The starting design is a 66-residue minibinder that rests two helices against a glutathione transferase from Sphingomonadales. Every structure and outcome described here comes from computation, not from measurement.

Target sequence: MAEQALQVFGALFSPFVRKVHVVAAEKGIVVQALPGNGPAASPDFLAASPFRKIPAMKHGDYSLADSTAIAMYLDALQPDPALYPVDPQTRGRAVFFEEFADTVLAAAGGKIVFNRVVKPRFMKLPCDEDVAKAGEAEIAPLLEWFEGQVPQSGWLAGEAFSIGDIAVASVFTTLGYAGFGPAAATAPKSSEWLARVCARPAWTAVAAKEAAAWGNPR

Starting binder: MTKEEVRKKIEEASEEFLERYNKLVEKYPDKNSEVFKRILEELKDELFFEYDQLGALLAELEKAEQ

Structure prediction before any mutation:
């Protein structure tokens, strides 16, 4: 079954890479983390990622790119706990939130994070205020809409924790480094839901490594 | 390695990133060009992975002290 090491390429700061690490941790799958892009990009990464995107994976002779494809592979490989529900409506909702996170939310969040965190912290450059403010204007209605979607208790797709929770929480974690995300005062259900995701043992294990170097995103 | 030595390596990685970024701007001053964007993304991927490795080491060192 899973007798070979699962190699995952790319850095945890990427919300797409974090999603894969959390999926693996929820399933008790040990991950060997490897570098992705860079001057020393390995032949294995280049073969696994035809478009030079992170994450990518290698599992024995099988390679795969795209965080959703990898997550679905892991869910089929180790079906307990199921992160892609079998019920059609619940599955559709879980994947809807995964795609919301990976596309709409990540696009707006990326503008904020690059300008408010990466530039000042690592590049000693001023924020591009026009780009950052565009991202903030885009994310505000998304946070408001999301607050209307989150249940008072339980998880995004229903009673069971799923890929939708992981994907959205992963983007909020990266966004949190910029001081953005669901605030308790304006988005109490979202804030409480995020706390429930982040309290899970699998999440805590992944987050501890990230926080030791990066600091607490919230 | 001690925790202080690991923290020093994190600082050194950040200083190296900035130095390489400045060289990138000197060579490709148009930051909207595709070549600049591609090389910057590669640089970010490298730095952030190095941070992950150093963070994992710090976490292990803290567990060993408990």
């Amino acid at each position: 079954m899973a007798e070979q090491a699962l190699q995952v390429f790319g850095a945890l700061f990427s919300p797409f890479v974090r999603k894969v690490h959390v999926v693996a941790a929820e399933k008790g799958i040990v991950v060997q983390a490897l570098p992705g892009n860079g001057p020393a990009a390995s032949p294995d990464f280049l073969a696994a990622s035809p478009f030079r995107k992170i994450p990518a994976m290698k599992h024995g002779d099988y390679s795969l790119a795209d965080s959703t494809a990898i997550a679905m592979y892991l869910d089929a490989l180790q079906p307990d706990p199921a992160l892609y529900p079998v019920d059609p409506q619940t599955r559709g909702r879980a994947v809807f939130f995964e795609e919301f996170a990976d596309t709409v939310l990540a696009a707006a969040g990326g503008k904020i994070v690059f300008n408010r965190v990466v530039k000042p912290r690592f590049m000693k450059l001023p924020c591009d205020e026009d780009v950052a403010k565009a991202g903030e204007a885009e994310i505000a209605p998304l946070l408001e809409w999301f607050e209307g979607q989150v249940p008072q208790s339980g998880w995004l797709a229903g009673e069971a924790f799923s890929i939708g929770d992981i994907a959205v929480a992963s983007v909020f974690t990266t966004l949190g480094y910029a001081g953005f995300g669901p605030a308790a005062a304006t988005a109490p259900k979202s804030s409480e839901w995020l706390a429930r995701v982040c309290a899970r043992p699998a999440w805590t294990a992944v987050a501890a490594k990230e926080a030791a170097a990066w600091g607490n995103p919230r | 390695m001690t925790k202080e030595e690991v923290r020093k390596k994190i600082e050194e990685a950040s200083e190296e990133f900035l130095e390489r970024y400045n060289k990138l701007v000197e060579k490709y001053p148009d930051k909207n060009s595709e070549v600049f964007k591609r090389i910057l993304e590669e640089l970010k991927d490298e730095l952030f992975f190095e941070y992950d490795q150093l963070g994992a080491l710090l976490a292990e060192l803290e567990k060993a002290e408990q």

Helix 2 supplies most of the interface: its F48 and Y51 meet a hydrophobic surface that includes target F122 and W214, while its D45, F49 and D52 reach the target's loops. On helix 1, F17, L18 and Y21 gather around target M123. Each variant is built on the best design so far, called the template, and every swap is in the binder.

Problem: Binder G55, on helix 2, only grazes target K209, A212 and A213. What does G55->S do?

Solution: Predicted binding is reduced, and the starting design remains the template. The variant cannot be placed with confidence. Perhaps, in this arrangement, even serine crowds the target helix.

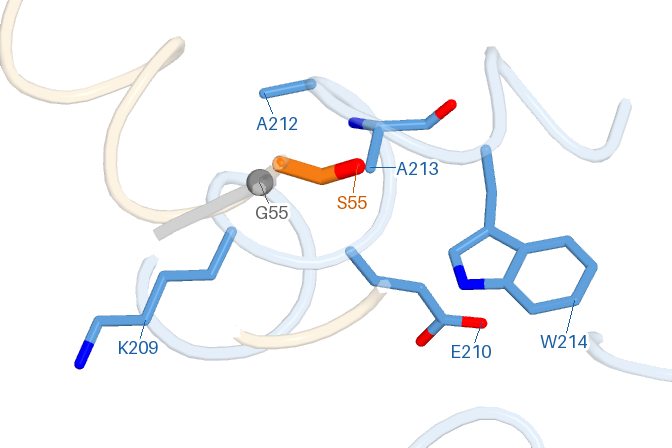
G55->S is overlaid on the earlier pose near target K209, A212 and A213, with the old residue gray, the new one orange and the target blue. The close-ups each come from a single predicted structure, whose polar contacts are dashed; the text follows the consensus of the predictions, so the two can differ.

Problem: Binder D45, on helix 2, lies against target N37 and hydrogen-bonds to it. How does D45->L fare?

Solution: It underperforms badly in silico and is dropped. No reliable pose emerges. Leucine's side chain cannot form that hydrogen bond, which probably helps anchor the starting design.

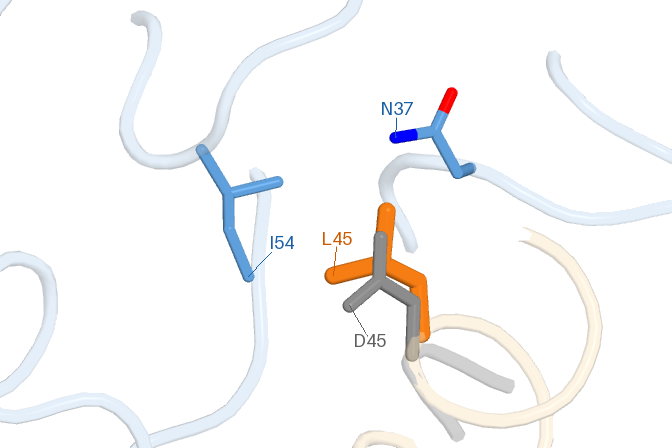
D45->L is overlaid on the earlier pose beside target N37 and I54.

Problem: Binder Y21 touches target M123 and L125, binder D52 meets target A11 and hydrogen-bonds to the L12 backbone, and binder L58 rests on target A212. What follows from Y21->D + D52->V + L58->V?

Solution: Predicted binding is greatly reduced, so the template stands. The binder's placement becomes uncertain. A charge beside hydrophobic residues, a lost hydrogen bond or a shortened side chain could each be responsible.

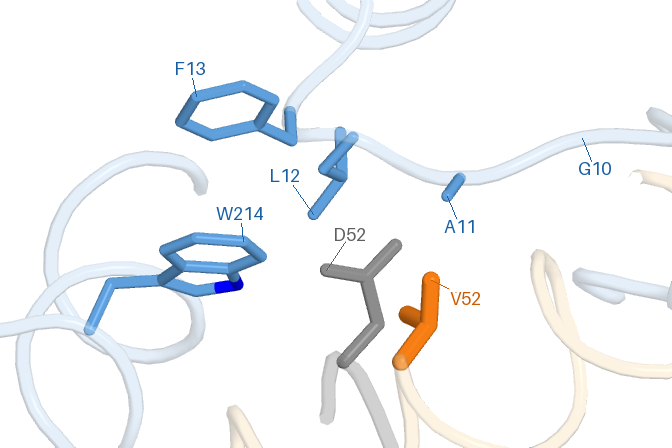
D52->V is overlaid on the earlier pose near target A11, L12 and F13.

Problem: Binder I10, on helix 1, leans on target A213. What happens with I10->K?

Solution: The variant far outperforms the template in silico and replaces it. K10 hydrogen-bonds to the backbone of target A213. Further along, binder E11 gains a salt bridge to target K124, and binder S14 touches that lysine and bonds to the target F122 backbone. Binder F17, L18 and Y21 give up some contact with target F122 and M123. The long lysine plausibly helps settle helix 1 where these polar pairs can form.

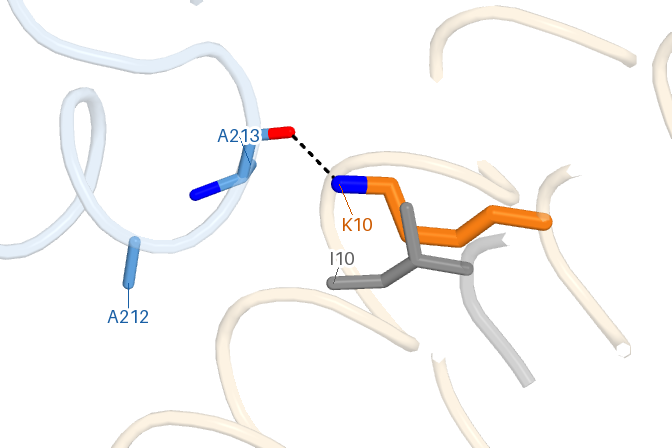
I10->K is shown with target A212 and A213.

Problem: In this template, binder A56 on helix 2 has no steady partner on the target. Does A56->L change anything?

Solution: It underperforms in silico, and alanine stays. Leucine finds no steady partner either, though binder D52 gains contact with target L12. The contacts do not explain the loss.

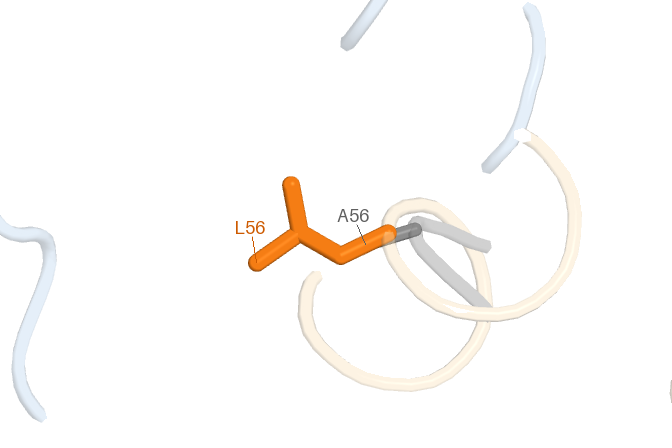
A56->L is shown with no target residue close enough to draw.

Problem: Binder G55 brushes target A212 and A213, while binder A56 and K63, also on helix 2, make no lasting contact. What about G55->S + A56->L + K63->E?

Solution: Predicted binding is improved, and all three swaps enter the template. The binder shifts. S55 hydrogen-bonds to the target A213 backbone and touches W214, L56 lies across target A33, L34 and P35, and E63 stays free. Binder E42 loses its salt bridge to target R52, and binder D45 loosens from target N37. The serine and leucine each underperform alone, so they may support the new pose jointly. However, E63 is never isolated, and the lone serine variant lacks K10.

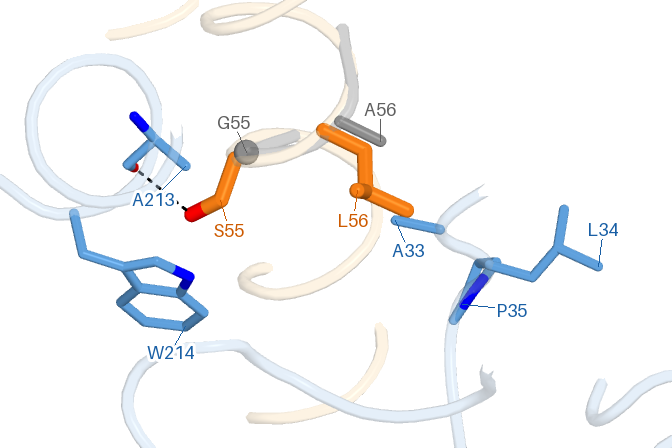
G55->S + A56->L is shown with target A33 to P35, A213 and W214, the old binder overlaid on the new pose.

Problem: Binder S14 bonds to the target F122 backbone, binder Y21 touches target L125, and binder F48 nestles against target V118 and M123. How does S14->G + Y21->F + F48->Y compare?

Solution: Predicted binding falls sharply, and the swaps are discarded. No dependable pose is found. Glycine removes a hydrogen bond and may loosen helix 1, while tyrosine may push a hydroxyl into a greasy site, but their effects cannot be separated.

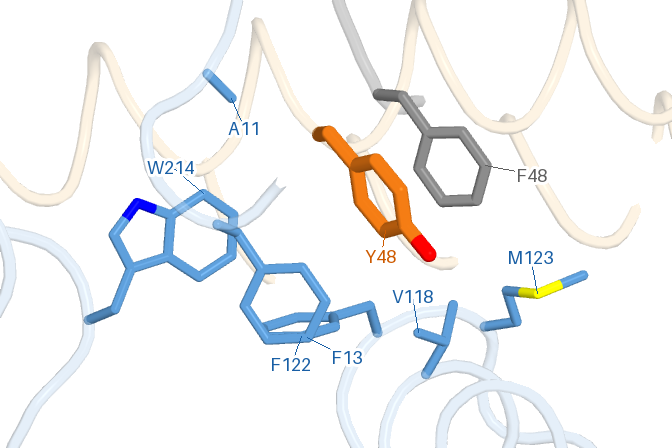
F48->Y is shown among target V118, F122, M123 and W214.

Problem: Binder K44, on helix 2, stretches along target F114 and M123. What does K44->L bring?

Solution: A large reduction in predicted binding follows, so lysine is kept. Leucine contacts target V118 instead, and the pose shifts. Helix 1 regains hydrophobic contacts with target F122 and M123 but loses the E11 salt bridge and S14 hydrogen bond. Lysine's long carbon chain apparently fits this surface in a way that branched leucine does not.

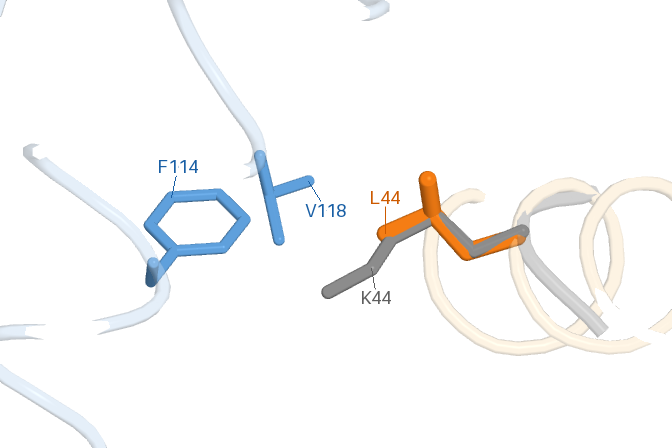
K44->L is shown with target F114 and V118, the old binder overlaid on the new pose.

Problem: Binder E11 pairs with target K124, binder F17 touches target M123, and binder L56 covers target A33 to P35. Where does E11->K + F17->V + L56->I land?

Solution: It falls far below the template in silico and is set aside. V17 and I56 keep the same partners, but K11 has none, and binder L18, S55 and E62 lose contacts. Reversing the charge opposite target K124 is a likely cause, though valine and isoleucine also favor helices less.

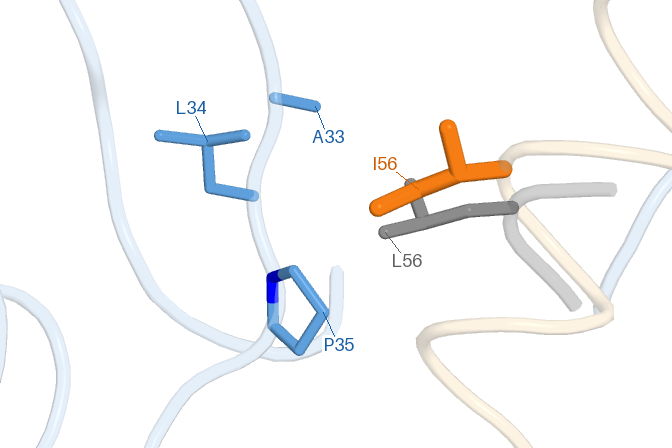
L56->I is shown against target A33, L34 and P35.

Problem: Binder R20 has no steady contact, binder F49 spans the target loop from G36 to A41, and binder S55 engages target A213 and W214. What comes of R20->K + F49->K + S55->H?

Solution: The template holds, as predicted binding is much reduced. K20 remains free and H55 keeps the serine's contacts, but K49 only skims the loop. Losing the broad aromatic face seems the likeliest cost, although histidine's bulk could contribute.

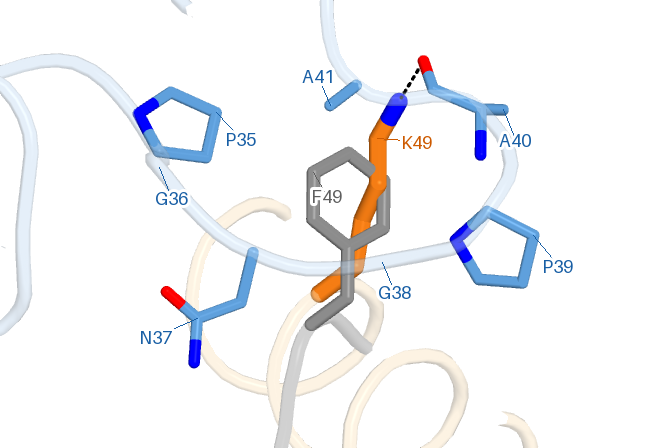
F49->K is shown beside the target loop from P35 to A41.

Problem: Binder F49 still covers target G36 to A41. What is the effect of F49->Y alone?

Solution: Predicted binding is essentially unchanged, and the template keeps phenylalanine. Tyrosine covers the same loop, reaches target P35 and hydrogen-bonds to the target A40 backbone. The ring appears to be what matters, and the added bond may only repay the cost of taking the hydroxyl out of water.

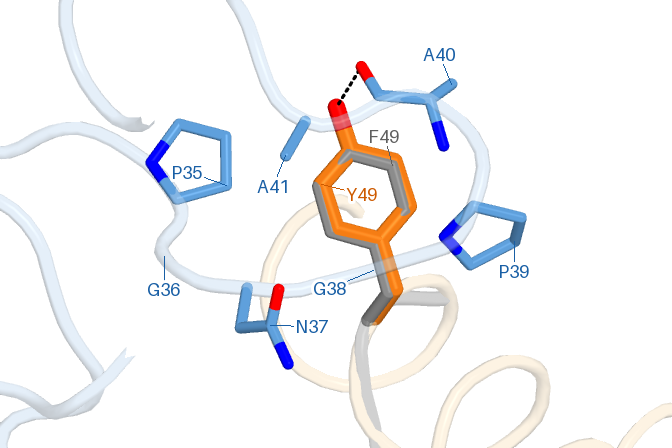
F49->Y is shown beside target P35 to A41.

Problem: Binder K10 bonds to the target A213 backbone, binder L18 touches target K124, and binder E46 meets target P39. How does K10->L + L18->G + E46->K perform?

Solution: It underperforms heavily in silico and is not carried forward. L10 has no steady partner, G18 only grazes target M123 and L125, and K46 still meets target P39. Helix 1 finds other contacts, but binder D52 loses its bond to the target G36 backbone. Lost hydrogen bonds and a glycine within a helix may both count.

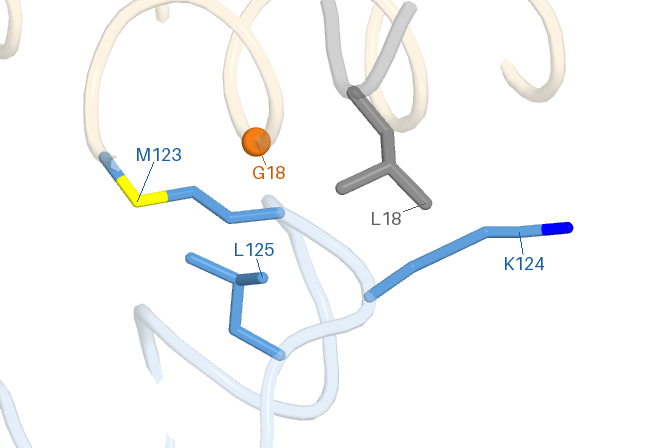
L18->G is shown with target M123, K124 and L125.

Problem: Binder F17 rests on target M123, binder D52 touches target A11 and P35 while bonding to the G36 backbone, and binder L58 brushes target A212 and A213. What does F17->D + D52->V + L58->I yield?

Solution: Predicted binding drops steeply, leaving the template in place. The variant has no trustworthy pose. It puts a charge at a hydrophobic contact and a hydrophobic group at a polar one, and either mismatch might suffice.

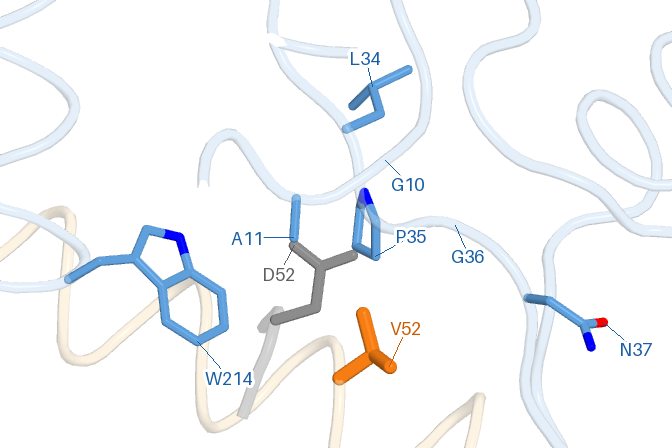
D52->V is overlaid on the earlier pose near target A11, P35 and G36.

Problem: With binder D52 still beside target A11 and P35 and bonded to G36, what does D52->I do by itself?

Solution: It underperforms by a wide margin in silico, and aspartate stays. The binder cannot be reliably positioned. This swap isolates position 52 and suggests that it needs a small polar group able to bond to target backbone, consistent with both variants carrying valine there.

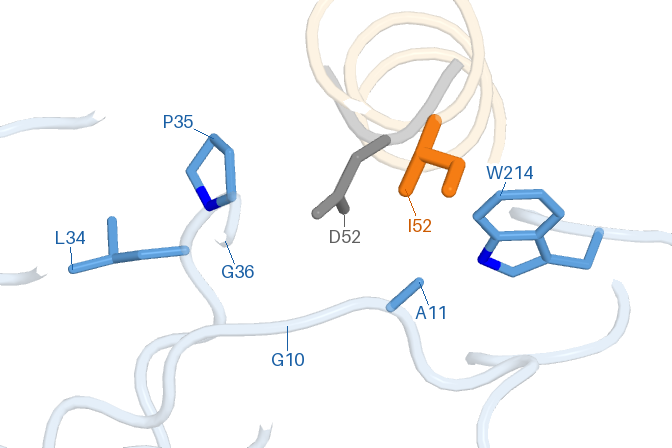
D52->I is overlaid on the earlier pose near target A11, P35 and G36.

Problem: Binder S14 and S55 bond to the backbone at target F122 and A213 respectively, and binder D45 skims target N37 to P39. What results from S14->F + D45->K + S55->V?

Solution: Predicted binding is severely reduced, and the template is retained. No convincing pose appears. Neither serine replacement can hydrogen-bond through its side chain, and both may crowd the target, though the charge reversal could also matter.

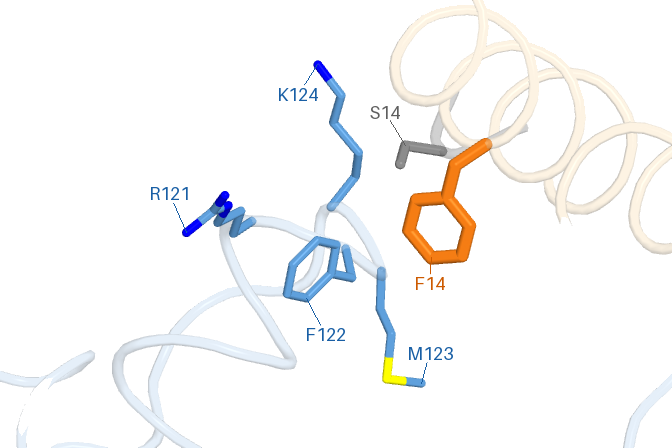
S14->F is shown with target R121 to K124.

The best design overall carries I10->K + G55->S + A56->L + K63->E. It far outperforms the start in silico, and its interface is predicted with confidence.

Final binder: MTKEEVRKKKEEASEEFLERYNKLVEKYPDKNSEVFKRILEELKDELFFEYDQLSLLLAELEEAEQ

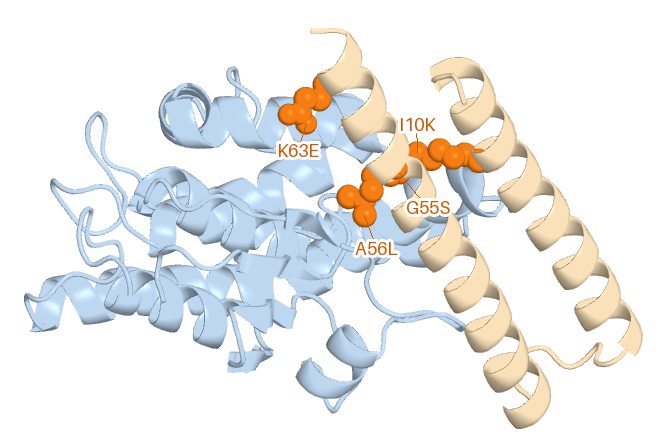
The final complex shows the target in pale blue and the binder in pale orange, with side chains that differ from the start as orange spheres.

Against this target, the predictions favor a hydrophobic center held in place by polar contacts. Binder L47, F48 and Y51 cover the surface formed by target V118, F122, M123 and W214, with the long chain of binder K44 alongside. Position 49 favors phenylalanine or tyrosine over the target's G36 to A41 loop, and leucine at 56 suits target A33 to P35 when accompanied by S55 and E63. Around this center, binder K10, S14, D52 and S55 bond to target backbone, and binder E11 offers a negative charge to target K124.

The clearest things to avoid, judging from single swaps, are branched hydrophobic residues at binder positions 44 and 52, and at 45 in the starting pose. Combined swaps argue more tentatively against glycine in helix 1, positive charge at 11 or 49, and bulky replacements for the two serines.